The target is the protein annotated "Propeptide, PepSY and peptidase M4", from Gammaproteobacteria, possibly just one domain of it.

Target sequence: MQAKKAMLTALFLGTATLTAGAYADDVGPDQAMKLVQEGKVKSFEELNKAALDQHPNARIEETELEKEFGGYVYKVELRDQDNVQWDVELNAANGEVIRNERDD

Starting nanobody, numbered sequentially: QVQLAESGGGLVQAGGSLRLSCAASGRTDSIFAMGWFRQAPGKERDFVAGIWLQNGTTYYADSVKGRFTITRDNYKNTLYLQMDSLKPEDTAVYYCKGAVSTGSGSGYYFVWGQGTLVTVSS

Predicted starting complex, target first:
């Protein structure tokens, strides 16, 4: 739980979109595009691929970009072909996997 | 679970230096990022410096770049903030913050220390 975190999530069947932030501490789509253009985060195509590489044949259900500790976390919820949900969290600046866990 | 304890605050003259420490205890292998935040009287808590532990990447607020250095001693699970060329506007309560992976399904959560006061006098 964190006081500076707010989140809007768009959930689409079989696809994922970056969530729009309604509050100041989330990264909305416009700011997210600026961060990619400035080279501060990888493209969402690259980040989505890095997440999907962790779970072949999964689909992305939800994505989110959050600013933390001066950097950015890209969060991806995946659904695999056995209907298991996975949470993959990446350092958005370089695509390194921070966390890759089965959702309870 | 994870607990953070800051130390090293105090009174220092402008232009001086101070080093803050943040000792982490508990499940410290679950921490993936740590940082320093500060709160001046009547202000919101602001980011100062952060470090991402997997690759050691550091970030600094513009107001402290070139003056402050964040480091970590992995063996002691201790985060440091070396503060050089201190200014009266650096006066604040400094807080250590950690991001802790839950180990199952729910992402991560934050922990805060109780804070240490830094006063910079002219």
């Amino acid at each position: 739980m964190q006081a500076k975190k707010a989140m809007l999530t768009a959930l689409f069947l079989g696809t994922a979109t970056l969530t729009a932030g309604a509050y100041a501490d989330d990264v909305g789509p416009d700011q997210a595009m600026k961060l990619v253009q400035e080279g501060k985060v990888k493209s969402f195509e690259e980040l989505n691929k890095a997440a999907l590489d962790q779970h072949p044949n999964a689909r992305i259900e939800e994505t989110e970009l959050e600013k933390e500790f001066g950097g950015y976390v890209y969060k991806v919820e995946l659904r695999d072909q056995d209907n298991v949900q996975w949470d993959v969290e990446l350092n958005a600046a370089n695509g390194e996997v921070i966390r890759n866990e089965r959702d309870d | 679970q994870v607990q953070l304890a800051e130390s090293g605050g105090g009174l220092v003259q402008a232009g001086g230096s101070l080093r803050l420490s943040c000792a982490a205890s508990g499940r410290t292998d679950s921490i993936f990022a740590m940082g320093w935040f500060r709160q001046a009287p009547g202000k919101e808590r602001d980011f100062v410096a952060g470090i991402w532990l997997q690759n050691g990447t550091t970030y600094y607020a513009d107001s402290v770049k070139g003056r402050f250095t964040i480091t970590r001693d992995n063996y002691k699970n201790t985060l440091y903030l070396q503060m050089d060329s201190l200014k009266p506007e650096d006066t604040a309560v400094y807080y250590c913050k950690g991001a802790v992976s839950t180990g199952s399904g729910s992402g991560y959560y934050f922990v805060w220390g109780q804070g240490t006061l830094v006063t910079v006098s002219s």

However plausible, the structures and binding effects described here are only computed predictions, not measurements.

The starting nanobody is the first template, the design each candidate must beat. Its Gly107, in CDR3, makes a backbone hydrogen bond to target Arg99. Is binding up, down or flat after G107L?

Prediction: Down. The candidate has no reliable docked pose and is dropped. The loop may need glycine's flexibility or small size.

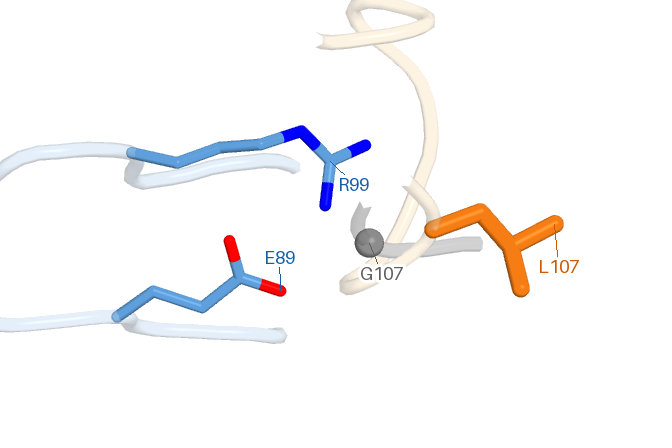
G107L overlaid on the template's pose near target Glu89 and Arg99, with the old side chain gray, the new one orange and target residues blue. Each close-up shows one of several predicted models, with close polar atoms joined by dashes; the text counts only contacts that most of the models share.

Binder Tyr108, in CDR3, hydrogen-bonds to target Glu66 and Glu68 and lies against Glu68, Lys75 and Glu89. Is the Y108K candidate expected to bind more strongly?

Prediction: Yes, it appears to, and it becomes the template. Lys108 forms salt bridges with Glu68 and Glu89. Pairing with two acids probably outweighs repulsion from the target's nearby Lys75.

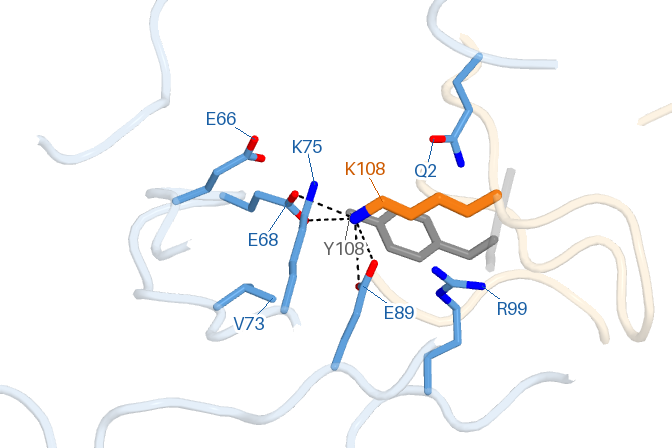
Y108K among target residues including Glu66, Glu68, Lys75 and Glu89.

Binder Gly35, in CDR1, only grazes target Phe69. Would G35D be a step backward?

Prediction: Yes, binding worsens greatly, and no convincing pose emerges. A charged group is probably hard to bury beside the hydrophobic ring. The template stays.

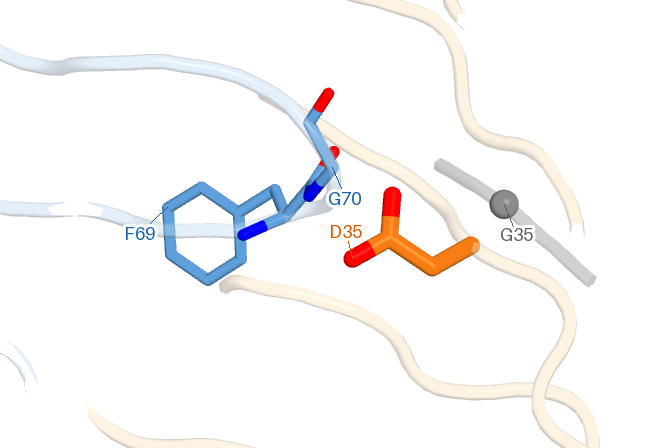
G35D with target Phe69 and Gly70.

Binder Phe32, in CDR1, rests on target Ile98 and Arg99. Does F32Y favour binding or disfavour it?

Prediction: It favours binding, and the mutation is kept. Tyr32 still packs against Ile98, and its hydroxyl hydrogen-bonds to target Glu68. That added link likely helps, although several hydrogen bonds elsewhere disappear.

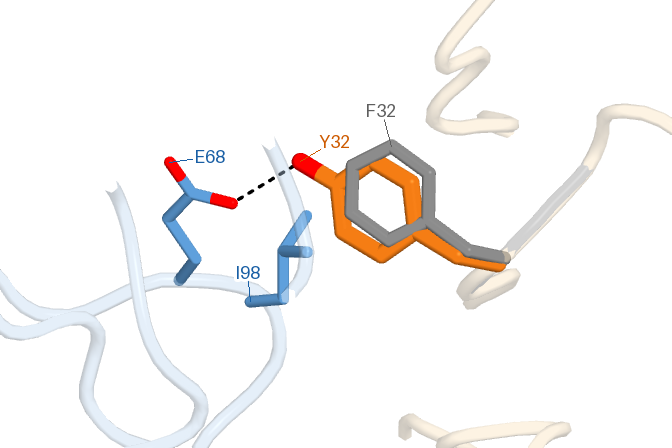
F32Y with target Glu68 and Ile98, the old binder overlaid on the new pose.

Binder Tyr59, in CDR2, covers target Gly70 and Gly71. Does Y59A compromise recognition of the target?

Prediction: Yes, recognition suffers, so Tyr59 stays. Alanine reaches Gly70 but not Gly71. Glycines leave their backbone exposed, and a broad ring probably covers it better than a methyl group.

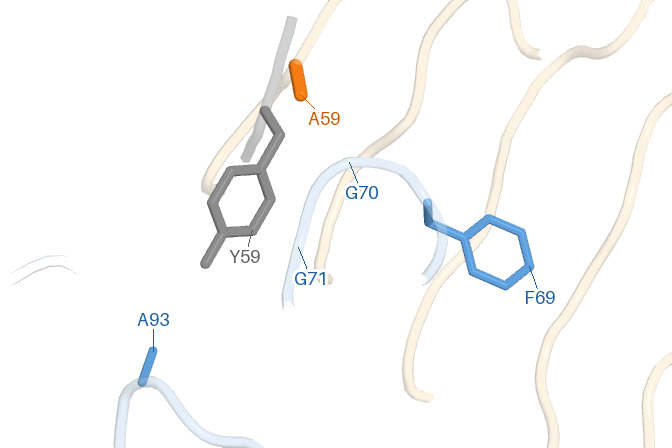
Y59A with target Phe69, Gly70, Gly71 and Ala93.

Binder Lys108 pairs with target Glu68 and Glu89, close to Lys75. Does K108H send binding up, down or nowhere?

Prediction: Far down, and the template keeps lysine. Histidine hydrogen-bonds to target Glu89 and Arg99, but both salt bridges vanish, the pose moves and binder Tyr32 loses its bond to Glu68. Shorter and mostly neutral, histidine seems a poor partner for the two acids.

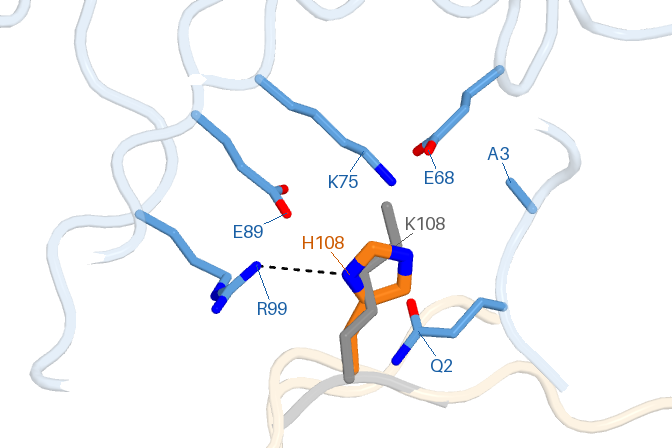
K108H with target Glu68, Lys75, Glu89 and Arg99, the old binder overlaid on the new pose.

Binder Ser106, in CDR3, just brushes target Glu101. Should the S106R candidate bind more strongly?

Prediction: No, it appears comparable and is not adopted. Arginine only skims target Arg99 and Glu101, forming no salt bridge. An opposite charge nearby seems to offer little without a settled pairing.

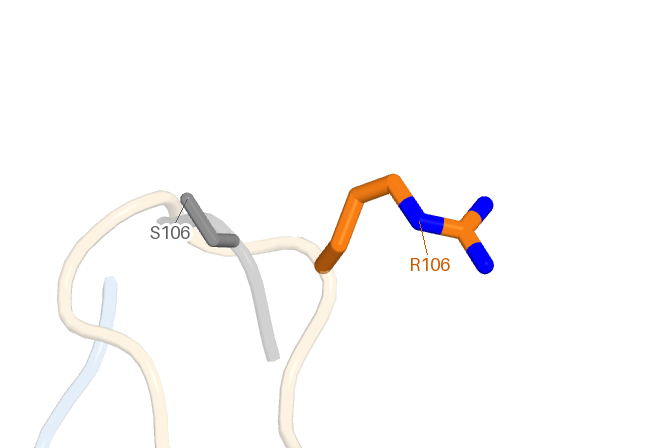
S106R, the old binder overlaid on the new pose, with no target residue close enough to draw.

Binder Ala99, in CDR3, packs against target Phe69. Would A99G set this binder back?

Prediction: No, it is a step forward and gives the next template. Gly99 itself hardly meets Phe69, but binder Tyr32 and Trp52 now pack against that ring, and Lys108 reaches target Ile98. Removing the methyl group may let Phe69 settle among larger partners.

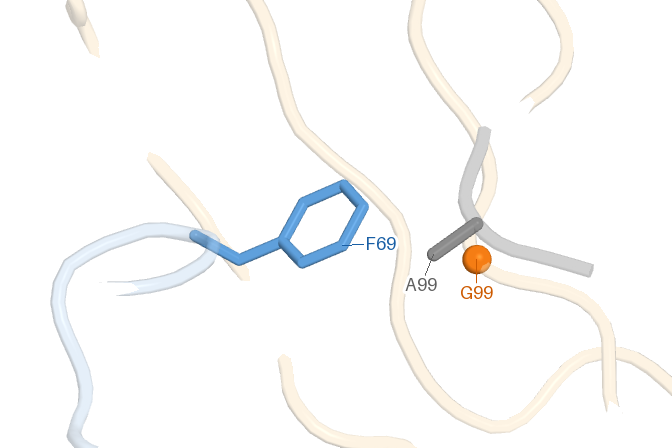
A99G with target Phe69.

Binder Tyr32 hydrogen-bonds to target Glu68 and packs against Phe69 and Ile98. Is Y32G favourable or unfavourable for binding?

Prediction: Unfavourable, so tyrosine remains. Glycine makes no lasting contact, the binder shifts, and its Trp52 stops packing against Glu68 and Phe69. The tyrosine probably steadies its neighbours as well as making its own contacts.

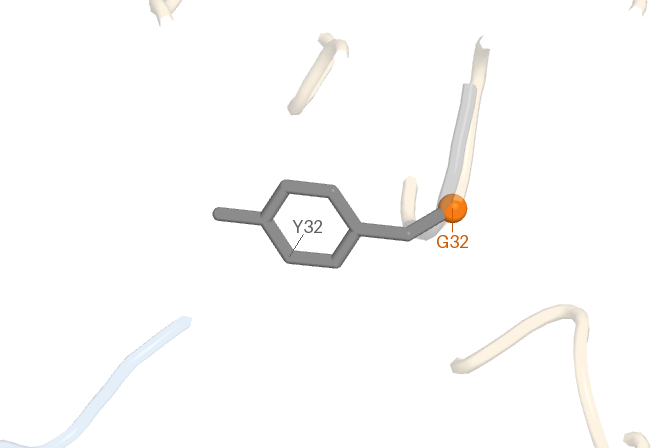
Y32G, the old binder overlaid on the new pose, with no target residue within drawing range.

Binder Phe110, in CDR3, lies against target Glu68 and Phe69. Does F110Y compromise recognition?

Prediction: No, recognition is essentially unaffected, and the template is unchanged. Tyrosine preserves the packing and adds a hydrogen bond to Glu68. That bond may merely repay the cost of stripping water from the partners.

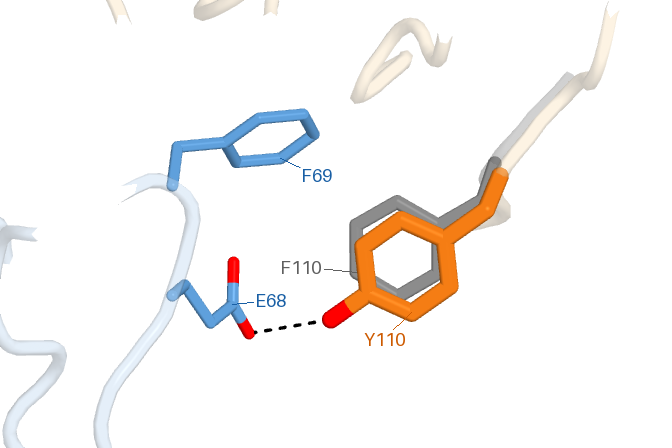
F110Y with target Glu68 and Phe69.

The template's Tyr32 links target Glu68, Phe69 and Ile98. With Y32R, is binding up, down or flat?

Prediction: Down, and the candidate is set aside. Despite its positive charge, arginine finds no stable partner, not even Glu68, and the pose changes. Taken with the glycine result, this suggests the position wants an aromatic ring.

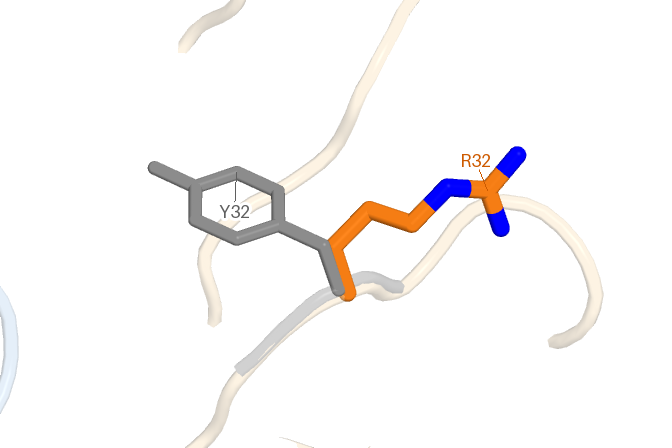
Y32R, the old binder overlaid on the new pose, with no target residue near enough to show.

Binder Trp52, in CDR2, spans target Glu68, Phe69, Gly71, Val73, Asn91 and Ile98. Is stronger binding expected from W52Y?

Prediction: No, it appears to bind much more weakly, so tryptophan stays. Tyrosine hydrogen-bonds to the Glu68 backbone and retains Phe69, Val73 and Ile98, but loses Gly71 and Asn91 as the binder repositions. A single ring is probably too small for this broad patch.

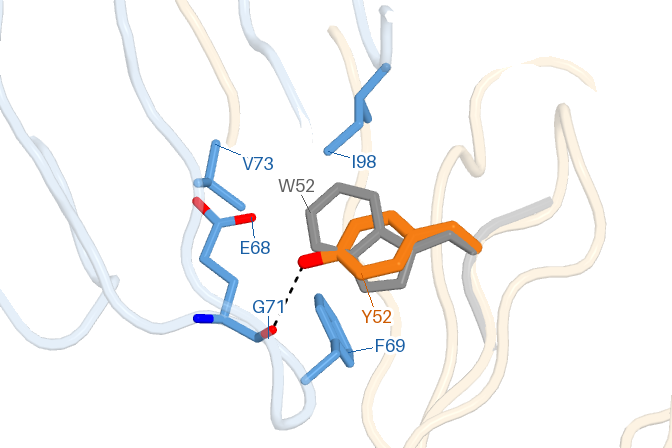
W52Y with target Glu68, Phe69, Gly71, Val73 and Ile98, the old binder overlaid on the new pose.

Binder Thr57, in CDR2, has no consistent contact with the target. Would T57N be a step backward?

Prediction: No, a step forward, and it joins the template. Asn57 lightly touches target Ala93, while binder Trp52 gains a hydrogen bond to the Glu68 backbone. That bond also appears in the poorer Y32G and Y32R candidates, so the contacts do not clearly explain the gain.

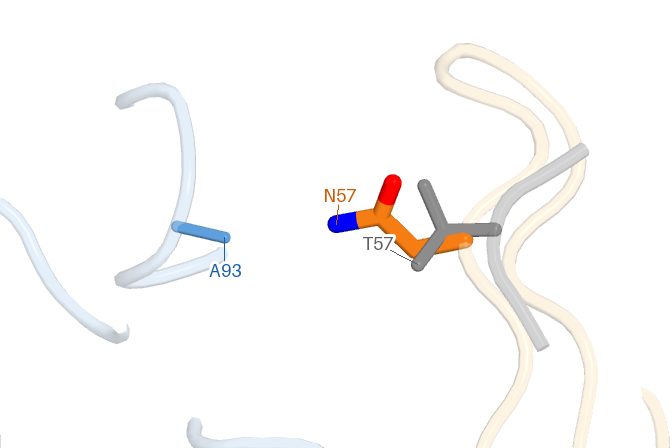
T57N with target Ala93.

Binder Gly99 makes only glancing contact with target Phe69. Does G99L favour binding or disfavour it?

Prediction: It strongly disfavours binding and is discarded. Leucine packs against Phe69, but the pose shifts, binder Tyr32 loses Glu68 and Phe69, and Phe110 loses Glu68. Glycine, alanine and leucine fare worse in order of increasing size, which suggests crowding.

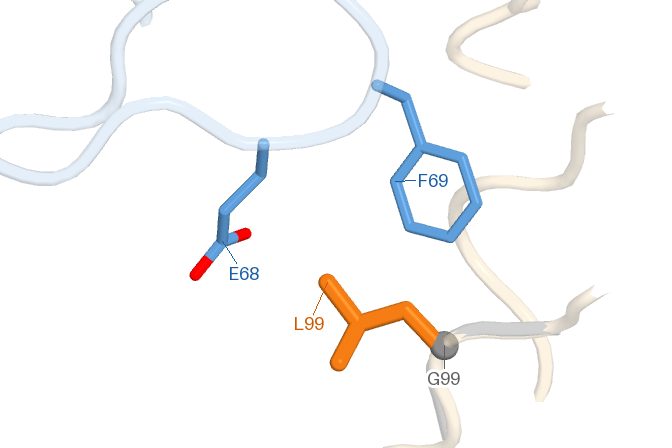
G99L with target Glu68 and Phe69, the old binder overlaid on the new pose.

Binder Gly50, in CDR2, sits at the edge of contact with target Phe69. Does G50I impair recognition?

Prediction: Yes, severely, and no dependable pose is found. The branched side chain probably takes up room that Phe69 needs. Glycine is retained.

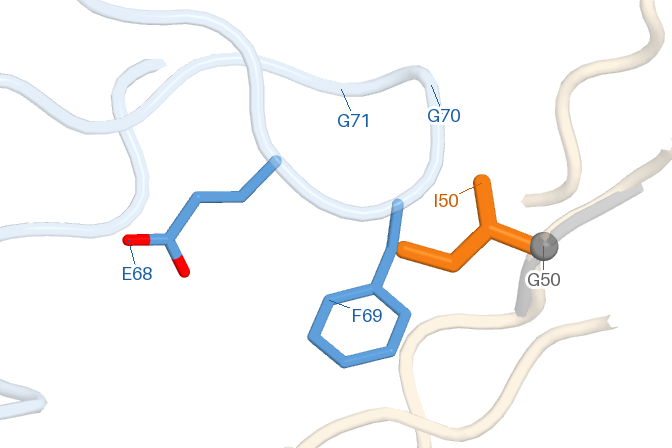
G50I overlaid on the template's pose with target Glu68, Phe69, Gly70 and Gly71.

Binder Lys108 forms salt bridges with target Glu68 and Glu89 and lies along Ile98 and Arg99. Up, down or flat: where does binding go after K108S?

Prediction: Far down, so lysine stays. Serine manages only a hydrogen bond to Glu89, and new backbone bonds from binder Ser106 and Gly107 to target Glu101 do not compensate. Since tyrosine, histidine and serine all trail lysine, positive charge with sufficient reach seems to matter.

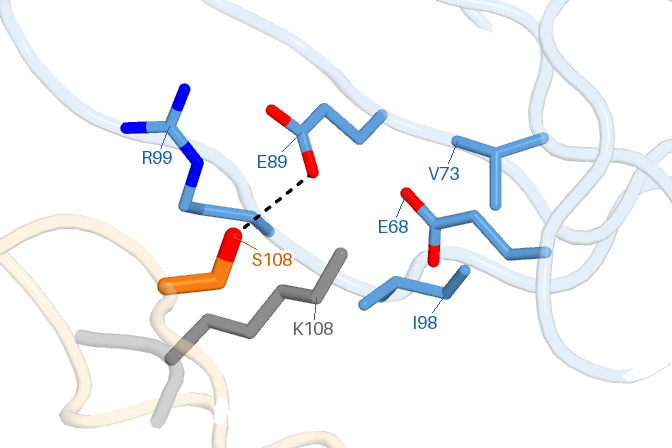
K108S with target Glu68, Val73, Glu89, Ile98 and Arg99.

The best design carries F32Y/T57N/A99G/Y108K and is predicted to bind far better than the starting nanobody, with a confidently modelled interface.

Final sequence: QVQLAESGGGLVQAGGSLRLSCAASGRTDSIYAMGWFRQAPGKERDFVAGIWLQNGNTYYADSVKGRFTITRDNYKNTLYLQMDSLKPEDTAVYYCKGGVSTGSGSGKYFVWGQGTLVTVSS

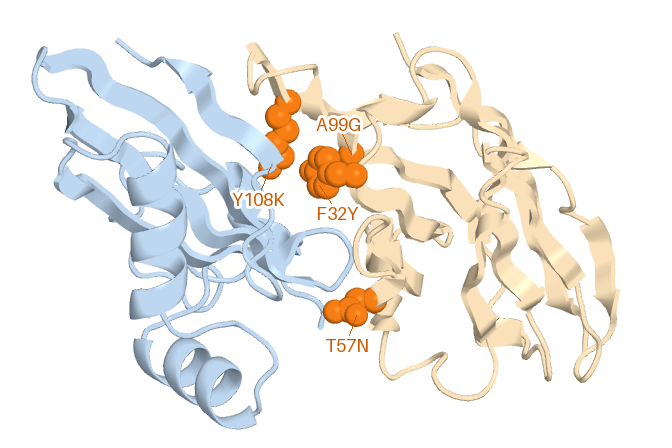
The whole final complex, with the target pale blue, the binder pale orange and side chains that differ from the start as orange spheres.

The predictions favour a binder that surrounds target Phe69 while leaving it room. Binder Tyr32, Ala33, Phe37, Phe47, Lys97 and Phe110 line that ring, and glycine is preferred at 35, 50 and 99. Large aromatics suit the neighbouring surface: Trp52 over target Val73, Asn91 and Ile98, and Tyr59 over Gly70 and Gly71. The target's acids are best met by a long, positive Lys108 between Glu68 and Glu89, and by Tyr32, which bonds to Glu68 while packing on Ile98. Asparagine is favoured at 57, for unclear reasons, and glycine at 107.

The modelled results argue against bulk or negative charge in the space around Phe69, against trimming the rings at 32, 52 and 59, and against giving up the salt bridges at 108. An extra charge at 106 or hydroxyl at 110 brings no predicted benefit.